# Mutating an antibody Fv against a pentapeptide repeat protein

The surface covered by the binder was a patch of loops on a pentapeptide repeat-containing protein from Paenibacillaceae, where exposed aromatic side chains lay close to charged and polar ones. The binder was an antibody Fv. All structures and changes in binding described here were predicted, and none was measured.

Target sequence, possibly a single domain of the protein: MIKVSFMDATLKNVKFINCDLTWASFRNASLQNVDFTSADLSNADFTNAKIKNVDYTRVIYNDKTKWPEGSQRST

Starting Fv: VH: EVQLVESGGGLVQPGGSLRLSCAASGFTIYDYEIHWVRQAPGKGLEWVGWIYPLLGRTDYADSVKGRFTISADTSKNTAYLQMNSLRAEDTAVYYCARIRTYDAYWGQGTLVTVSS VL: DIQMTQSPSSLSASVGDRVTITCRASQDVSFFLAWYQQKPGKAPKLLIYSADDLASGVPSRFSGSGSGTDFTLTISSLQPEDFATYYCQQNAFSPYTFGQGTKVEIK

The two are predicted to dock like this:
């Protein structure tokens, strides 16, 4: 599986429905109106990502997934 | 304007069947997850099931599995809840809702009464 | 299935009081926790999503906190229109179970 990098990217109105995003990097990305419904975010990295209207419905994740600022919310 | 309107509720005998409709406007039902949630009189909310038409997926609460089926007709922009083998404990107001992480839109509900 | 247990089941408070409602999941749901408000005869209204994010149009006196298994809804200064029943719902794993509800009554 290729590890996709969206580091520092601006993503607007993007659909990742049912996508394999395992190990994907969204570090420092700007995400607006992004749909991750049913995507696999295991080991994905959203460190310092800025989000607005992001849909995480039924995402697959694990304890290595790094969420945007505020995600993992005090874990 | 996003709207959902439930219909088809009424009185039905135990063991009977009833089909509820959830007519959507202001969005295309194909692209969204539609949930059914019920509330027995004077009781709390109970999630019933969902359909995601784009992926052709559904899931159900254990209390209704094998008796209830959720479907969608995208040409009519409408979701359905087919309820079979109805029991007294299925008596409730049934809501349909478009639910995402950051927003939710609910219909007004339709009452189903299962009684002899 | 994940059980969601709310505390308290009901409470009485005066206008201006700080109100705190808790919700505990039987297993880790990360931040995938929503809070709903429901008034009699009405459909539920989303207040908080992702544990601590305020839904559009919701007054800033509402806030949420927590992650994993323990979550809190806070109303910083109770208003007459806040007397309602509040539900938590986990949306990490289907079936998306609700808590049993907390009825908030105005003294």
């Amino acid at each position: 599986m290729i590890k996709v990098s969206f580091m520092d990217a601006t993503l607007k109105n993007v659909k990742f429905i049912n996508c394999d995003l395992t190990w994907a990097s969204f570090r420092n990305a700007s995400l607006q109106n992004v749909d991750f419904t049913s995507a696999d975010l295991s080991n994905a990295d959203f460190t310092n990502a800025k989000i607005k209207n992001v849909d995480y419905t039924r995402v697959i994740y694990n304890d290595k997934t790094k969420w945007p600022e505020g995600s993992q919310r005090s874990t | 304007e996003v709207q959902l309107v439930e219909s088809g509720g009424g009185l039905v005998q135990p063991g009977g069947s009833l089909r509820l409709s959830c007519a959507a406007s202001g969005f295309t039902i194909y692209d969204y997850e539609i949930h059914w949630v019920r509330q027995a009189p004077g009781k709390g909310l109970e999630w019933v099931g969902w359909i995601y038409p784009l992926l052709g997926r559904t899931d159900y609460a254990d209390s209704v599995k094998g008796r209830f089926t959720i479907s969608a007709d995208t040409s009519k922009n409408t979701a359905y809840l087919q309820m079979n083998s109805l029991r007294a404990e299925d008596t409730a107001v049934y809501y349909c809702a478009r639910i995402r992480t950051y927003d939710a839109y609910w219909g007004q509900g339709t009452l189903v009464t299962v009684s002899s | 299935d994940i059980q969601m247990t709310q505390s308290p089941s009901s409470l009485s408070a005066s206008v201006g009081d700080r109100v705190t409602i808790t919700c505990r999941a039987s297993q880790d749901v990360s931040f995938f926790l929503a809070w709903y408000q429901q008034k009699p005869g009405k459909a539920p209204k989303l207040l908080i999503y992702s544990a601590d994010d305020l839904a559009s149009g919701v007054p800033s006196r509402f806030s949420g906190s927590g992650s994993g298994t323990d979550f809190t809804l806070t109303i910083s200064s109770l208003q007459p229109e806040d007397f309602a029943t509040y539900y938590c719902q986990q949306n990490a794993f289907s079936p998306y179970t609700f808590g049993q509800g907390t009825k908030v009554e105005i003294k």

Numbering runs sequentially along each chain, without an antibody scheme. Binder residues are marked heavy or light, and unmarked residues belong to the target. In the starting model, the heavy chain covered I17, N18, T37 and much of the stretch from N53 to R58, while the light chain lay over Y56, V59, Y61 and W67 and reached R73. In each round, a script mutated the template, meaning the best design so far.

## Round 1: light F32Q + Y96K

Light F32, in CDR-L1, packed against Y56, V59, Y61 and W67, while light Y96, in CDR-L3, only grazed R58. Predicted affinity after the two mutations stood far below that of the template. No reliable pose emerged. Glutamine may have suited the hydrophobic cluster poorly, and lysine may have repelled R58, but the two effects could not be separated.

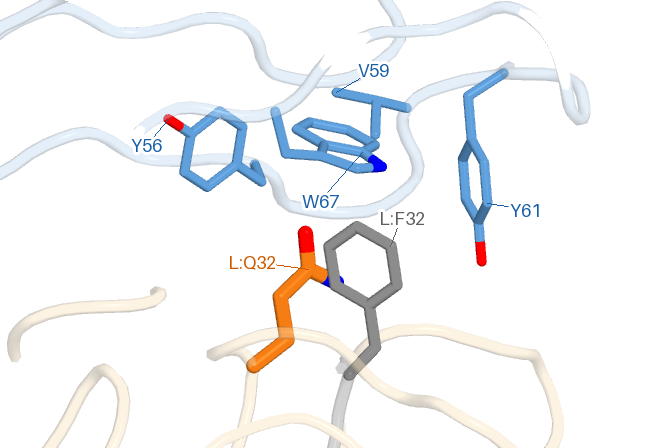
Light F32Q beside Y56, V59, Y61 and W67, with the old side chain gray, the new one orange and target residues blue. Dashes in these pictures mark polar contacts in a single prediction; the discussion ignores those that don't recur across predictions.

## Round 2: light F32Y

This mutation added a hydroxyl to the ring that lay against Y56, V59, Y61 and W67. Next to the template, the variant was predicted to bind much worse. It could not be placed with confidence, which suggested that the cluster offered too little room, or no polar partner, at the tip of the ring.

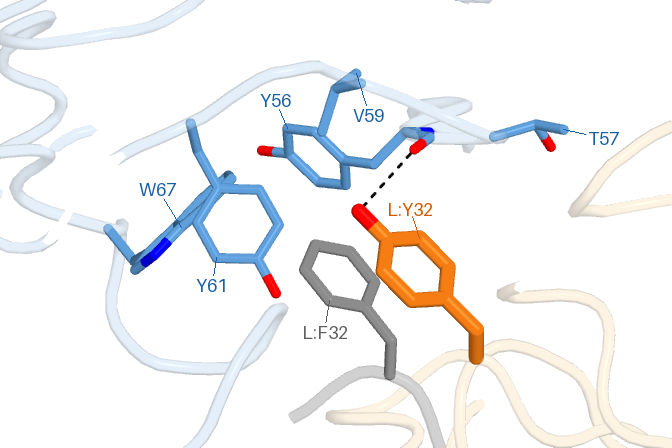
Light F32Y with Y56, T57, V59, Y61 and W67.

## Round 3: heavy T101I

Heavy T101, in CDR-H3, packed on D55, hydrogen-bonded to it through both backbone and side chain, and also bonded to the backbone of Y56. Carrying isoleucine there, the binder was expected to attach far less firmly. The model gave no dependable complex. Isoleucine retains threonine's branching but is larger and has no hydroxyl, so lost hydrogen bonds were a likely cause.

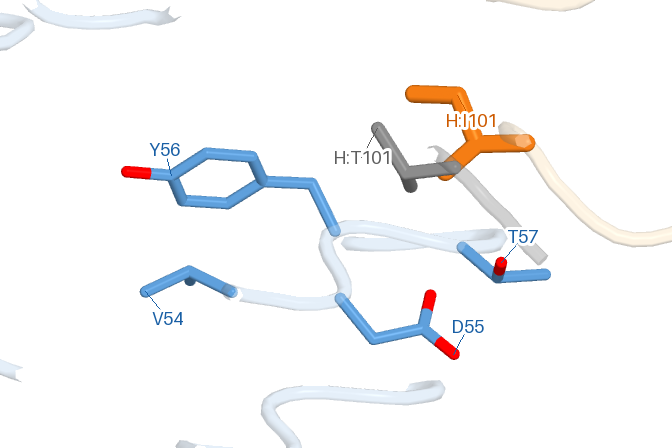
Heavy T101I with V54, D55, Y56 and T57.

## Round 4: heavy Y52L + L54P + L55I + Y102S

In CDR-H2, heavy Y52 rested on I17 and T37, heavy L54 on I17, and heavy L55 on I17 and N18. Heavy Y102, in CDR-H3, covered N53, V54 and D55. In the prediction, these mutations together seemed strongly unfavorable to binding. The pose became uncertain. Two aromatic rings had gone and a proline might have distorted CDR-H2, but no single mutation could be blamed.

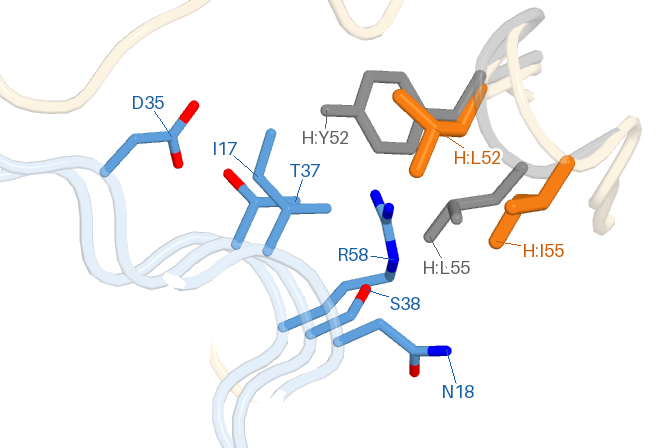
Heavy Y52L and L55I, laid onto the template's pose, with I17, N18, D35, T37, S38 and R58.

## Round 5: light F32N

Asparagine replaced the phenylalanine that contacted Y56, V59, Y61 and W67. Against the target, this form was predicted to perform far worse than the template. No convincing pose was found. A short, polar amide presumably could not fill the ring's place among these largely hydrophobic neighbors.

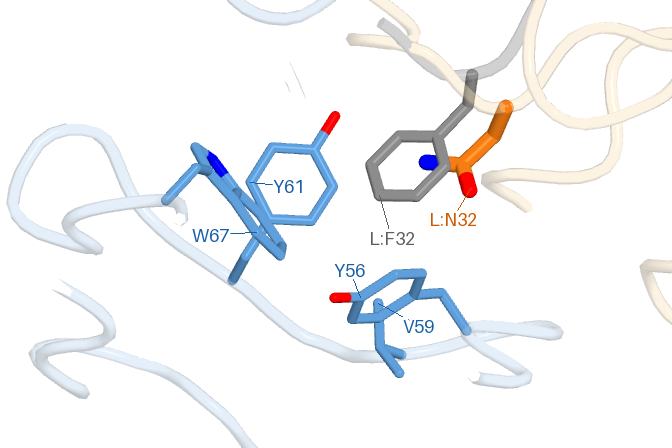
Light F32N with Y56, V59, Y61 and W67.

## Round 6: heavy Y52L

Heavy Y52, which packed on I17 and T37, was now mutated alone. Computed affinity after the change fell well short of the template's. The binder had no settled position, perhaps because leucine could not span both residues as the flat ring had. This mutation was thus enough to produce a loss like that of round 4, although its companions there were not thereby shown to be harmless.

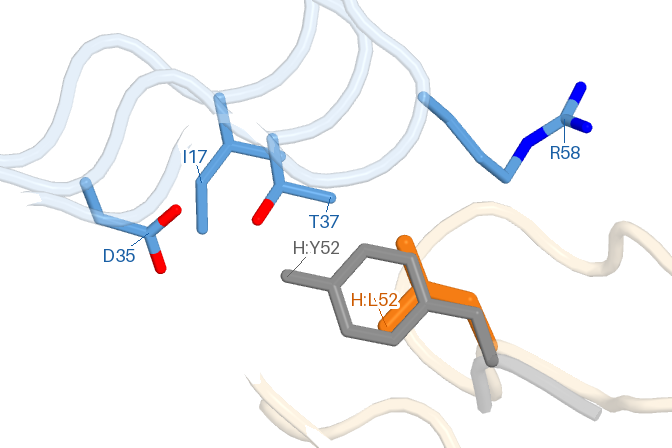
Heavy Y52L with I17, D35, T37 and R58.

## Round 7: light F32I

Isoleucine offered a branched hydrocarbon in place of the ring against Y56, V59, Y61 and W67. Compared with the template, the variant bound far worse in the model. Its pose was unresolved. Hydrophobicity alone was evidently insufficient, and together with the glutamine, tyrosine and asparagine variants, this pointed to a need for phenylalanine's flat, nonpolar shape.

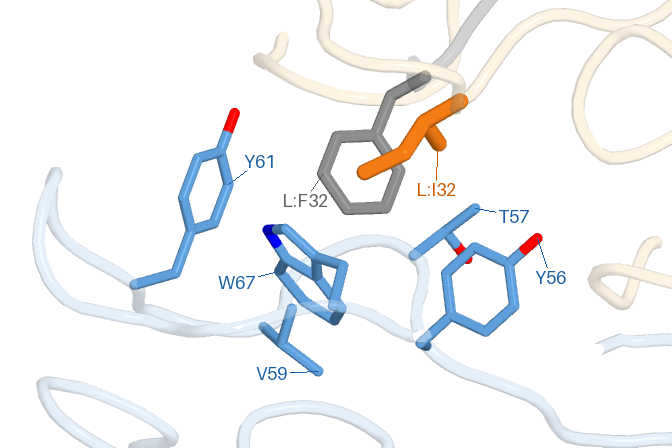
Light F32I with Y56, T57, V59, Y61 and W67.

## Round 8: heavy R100K

Heavy R100, in CDR-H3, packed against D55. With lysine in its place, the binder was predicted to hold the target much less firmly. No trustworthy complex resulted, even though the charge was conserved. The broad guanidinium group may have mattered for packing or for loop shape, but the contacts did not explain so large a loss.

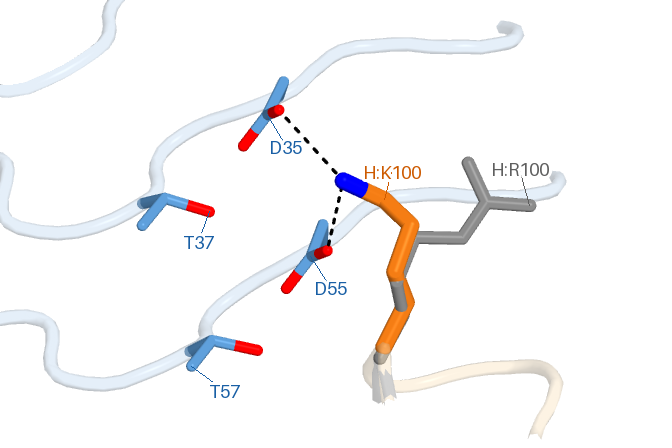
Heavy R100K with D35, T37, D55 and T57.

## Round 9: heavy T101N

A polar amide replaced the threonine that hydrogen-bonded to D55 and the Y56 backbone. The mutation appeared highly unfavorable to predicted binding. The model could not dock the variant confidently. Asparagine can form hydrogen bonds, but its polar atoms lie farther from the backbone, so the site probably required threonine's geometry as well as its polarity.

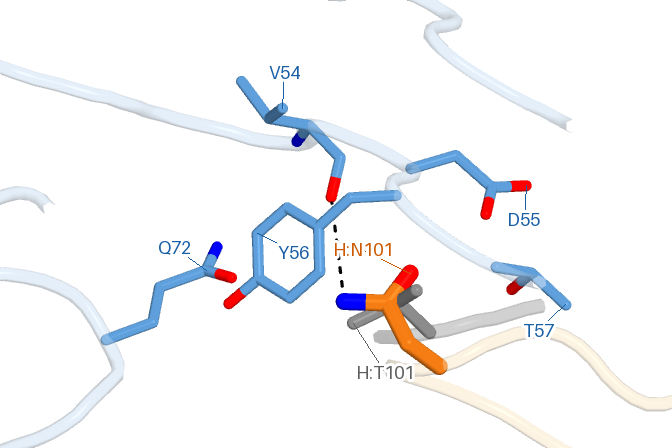
Heavy T101N with V54, D55, Y56, T57 and Q72.

## Round 10: heavy W50S + light V29I

Heavy W50, in CDR-H2, packed on R58, and light V29, in CDR-L1, brushed Y61. The double mutant performed better than the template in the prediction, and replaced it.

Heavy S50 hydrogen-bonded to R58, while light I29 remained marginal to Y61. Heavy E33 gained packing on T57. Heavy R57 lost its hydrogen bond to N18 and settled against R58 despite their like charges, and light D53 lost a salt bridge to R73. The serine plausibly gave R58 more room and a polar partner, although neither mutation was tested alone.

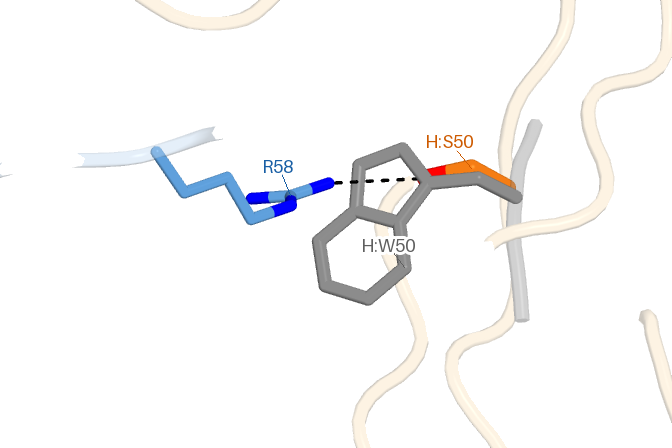
Heavy W50S with R58.

## Round 11: light F93W

Light F93, in CDR-L3, packed on Y61. Modelled affinity after its mutation to tryptophan stood below that of the template. The larger ring scarcely reached Y61, and packing was lost between heavy E33 and T57 and between heavy L54 and I17. The indole may have fitted awkwardly and shifted the binder.

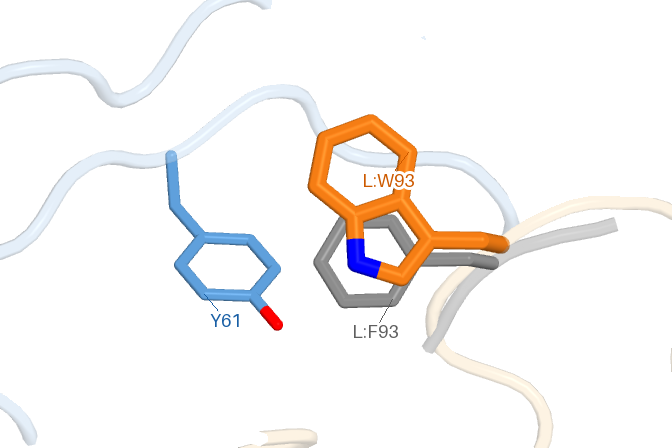
Light F93W with Y61.

## Round 12: light D52H

Light D52, in CDR-L2, had packed on R73 and formed a salt bridge with it at the start, but by now only skimmed S71, Q72 and R73. Next to the template, the histidine variant was predicted to bind better, and it was carried forward.

Light H52 hydrogen-bonded to the G70 backbone and packed on S71 and R73. These contacts apparently outweighed the loss of packing by heavy E33 on T57 and heavy Y52 on I17. A ring able to donate a hydrogen bond may have suited this edge better than a loosely engaged carboxylate.

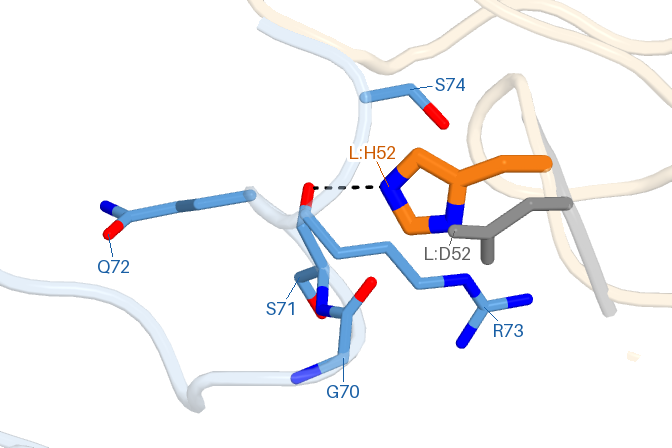
Light D52H with G70, S71, Q72, R73 and S74.

## Round 13: heavy E33A + Y102V

Heavy E33, in CDR-H1, packed on R58 and formed a salt bridge with it, while heavy Y102 lay across N53, V54 and D55. Carrying both mutations, the binder was expected to attach far more weakly. No credible pose remained. Losing either the charge pair or the broad ring could have been responsible.

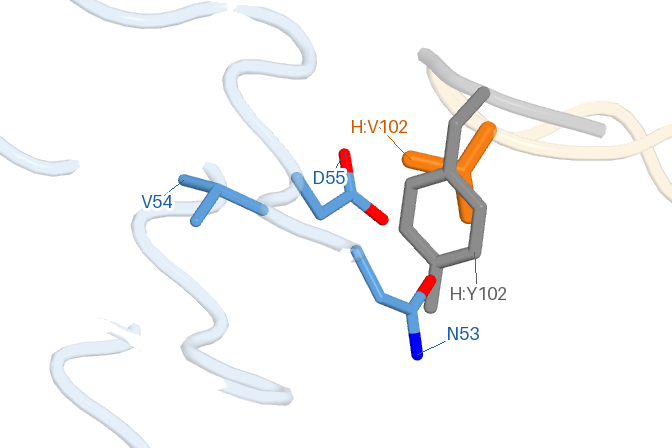
Heavy Y102V with N53, V54 and D55.

## Round 14: light S30N + S50N + N91R + A92V

Light S30, in CDR-L1, packed on Y61, which light A92, in CDR-L3, touched only faintly. Light S50 in CDR-L2 and light N91 in CDR-L3 had no persistent target contact. The combination seemed favorable to computed binding and became the template.

Light N30 stayed on Y61 and added a hydrogen bond to Q72, and light V92 packed on Y61. Light N50 grazed Y56, while light R91 made no lasting contact. Elsewhere, heavy Y52 regained I17, light H52 bonded to the R73 backbone, and light S67 packed on Q72. Fuller coverage around Y61 and Q72 was a plausible cause, but the credit belonged to the set.

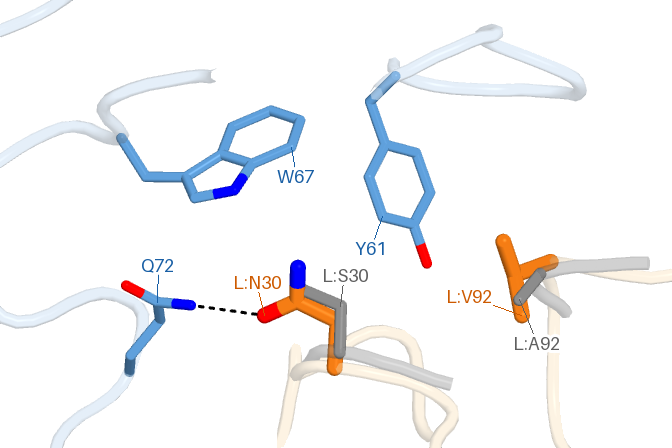
Light S30N and A92V with Y61, W67 and Q72.

## Round 15: light P95S

Light P95, in CDR-L3, had no stable contact with the target. The serine form was predicted to perform better than the template and was retained.

Light S95 also stayed clear of the target, but the neighboring light S94 gained a backbone hydrogen bond to R58, and heavy E33 packed on T57 again. Heavy R57 lost a hydrogen bond to S38, and light V92 its packing on Y61. The benefit was probably indirect, with removal of the proline freeing the loop to turn its backbone toward R58.

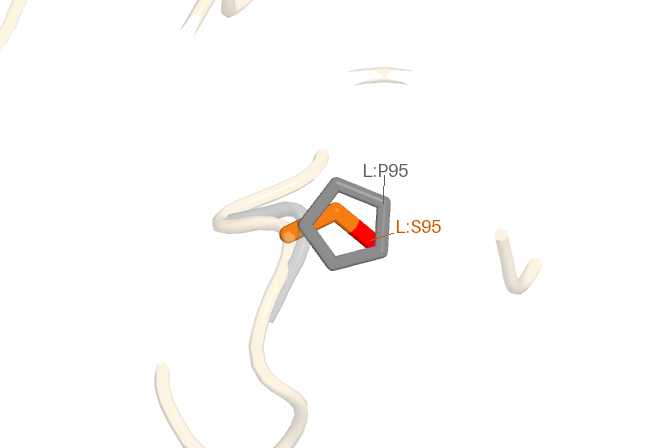
Light P95S, with no target residue close enough to be drawn.

## Round 16: heavy T101G

Glycine removed the side chain that packed on D55 and hydrogen-bonded to D55 and the Y56 backbone. Predicted affinity after this mutation lay far below the template's.

Heavy G101 kept only the backbone bond to D55. Heavy R100 exchanged its packing on D55 for a salt bridge, heavy E33 left T57, and heavy L55 and light V92 gained packing on I17 and Y61, respectively. The gains evidently did not compensate. Like isoleucine and asparagine, glycine pointed to the importance of a precisely placed hydroxyl.

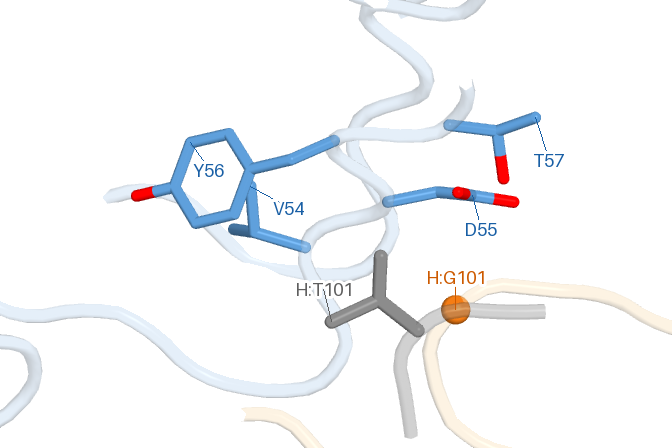
Heavy T101G with V54, D55, Y56 and T57.

## Round 17: heavy Y52F + L54F + light N30R + F32Y

Heavy Y52 packed on I17 and T37, while heavy L54 now barely reached I17. Light N30 lay on Y61, and light F32 on Y56, Y61 and W67. Relative to the template, this variant was computed to bind much worse. It yielded no reliable structure. Light F32Y had caused a large loss by itself in round 2 and may have done so again, leaving the other mutations unjudged.

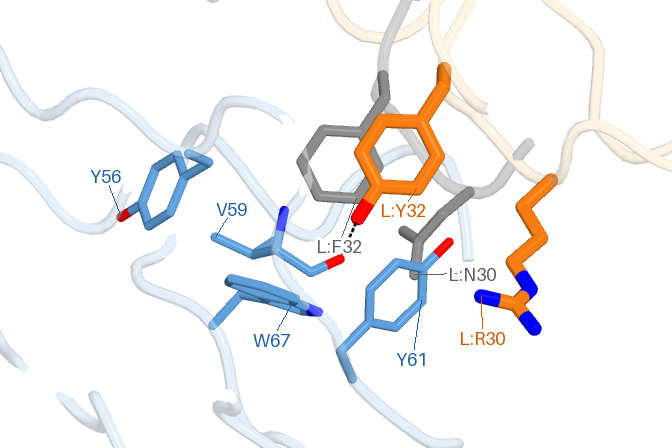
Light F32Y and N30R with Y56, V59, Y61 and W67.

## Round 18: heavy L54S + Y102W + light F31P + D53G

Heavy L54 grazed I17, and heavy Y102 covered N53, V54 and D55. Light F31, in CDR-L1, packed on Y56 and W67, whereas light D53, in CDR-L2, had no steady partner. With these mutations, the binder was predicted to attach far less firmly.

Heavy W102 kept the tyrosine's contacts and added S74, but heavy S54 left the target, light P31 retained only W67, and light G53 just brushed S71 and Q72. Heavy Y52 moved from I17 to T57, heavy E33 stopped packing on T57 and R58, and light Y49 bonded to the Q72 backbone. Weaker coverage of Y56, I17 and R58 may have explained the loss, though no mutation was isolated.

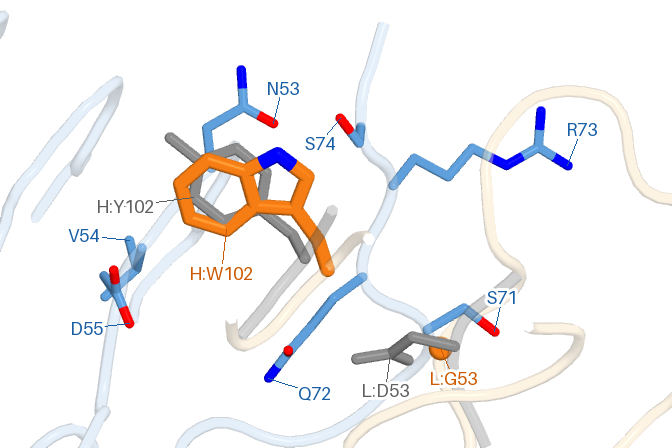
Heavy Y102W and light D53G with N53, V54, D55, S71, Q72, R73 and S74.

## The final design

The best design was the template left by round 15. It carried heavy W50S and light V29I + S30N + S50N + D52H + N91R + A92V + P95S. Its predicted binding was far better than that of the starting Fv, and its interface was modelled with confidence.

Final Fv: VH: EVQLVESGGGLVQPGGSLRLSCAASGFTIYDYEIHWVRQAPGKGLEWVGSIYPLLGRTDYADSVKGRFTISADTSKNTAYLQMNSLRAEDTAVYYCARIRTYDAYWGQGTLVTVSS VL: DIQMTQSPSSLSASVGDRVTITCRASQDINFFLAWYQQKPGKAPKLLIYNAHDLASGVPSRFSGSGSGTDFTLTISSLQPEDFATYYCQQRVFSSYTFGQGTKVEIK

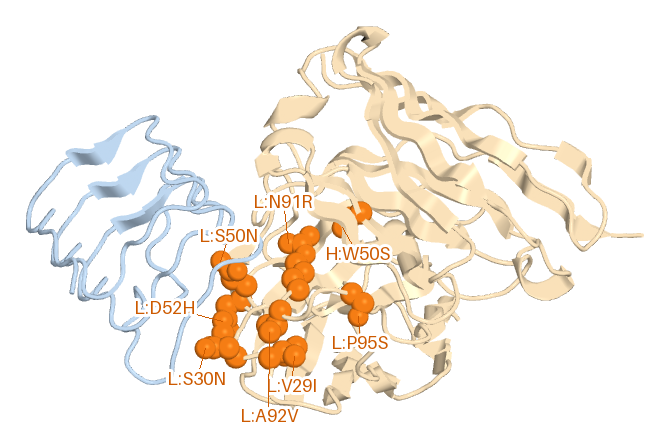
The whole final complex, with the target pale blue, the binder pale orange and side chains that differ from the start as orange spheres.

## What the target wants from a binder

The predictions favored phenylalanine at light 32 against Y56, Y61 and W67, threonine at heavy 101 for hydrogen bonding to D55 and the Y56 backbone, arginine at heavy 100 beside D55, and a tyrosine ring at heavy 52 over I17 and T37. Every replacement tested alone at these positions brought a large predicted loss. The rings of heavy Y102 and light F31 also carried the interface, although they were changed only alongside other residues.

Around R58, the favored arrangement was largely acidic and polar: salt bridges from heavy E33 and D59, hydrogen bonds from heavy S50 and the light S94 backbone, and packing from light Y96. Where single mutations helped, they lay at the margins. Histidine was preferred to aspartate at light 52, although its contacts were not among those of the final model, and serine was preferred to proline at light 95.

The predictions argued against tryptophan at light 93, against losing the heavy E33 charge and heavy Y102 ring together, and above all against altering the central contacts, even by changes as conservative as phenylalanine to tyrosine or arginine to lysine.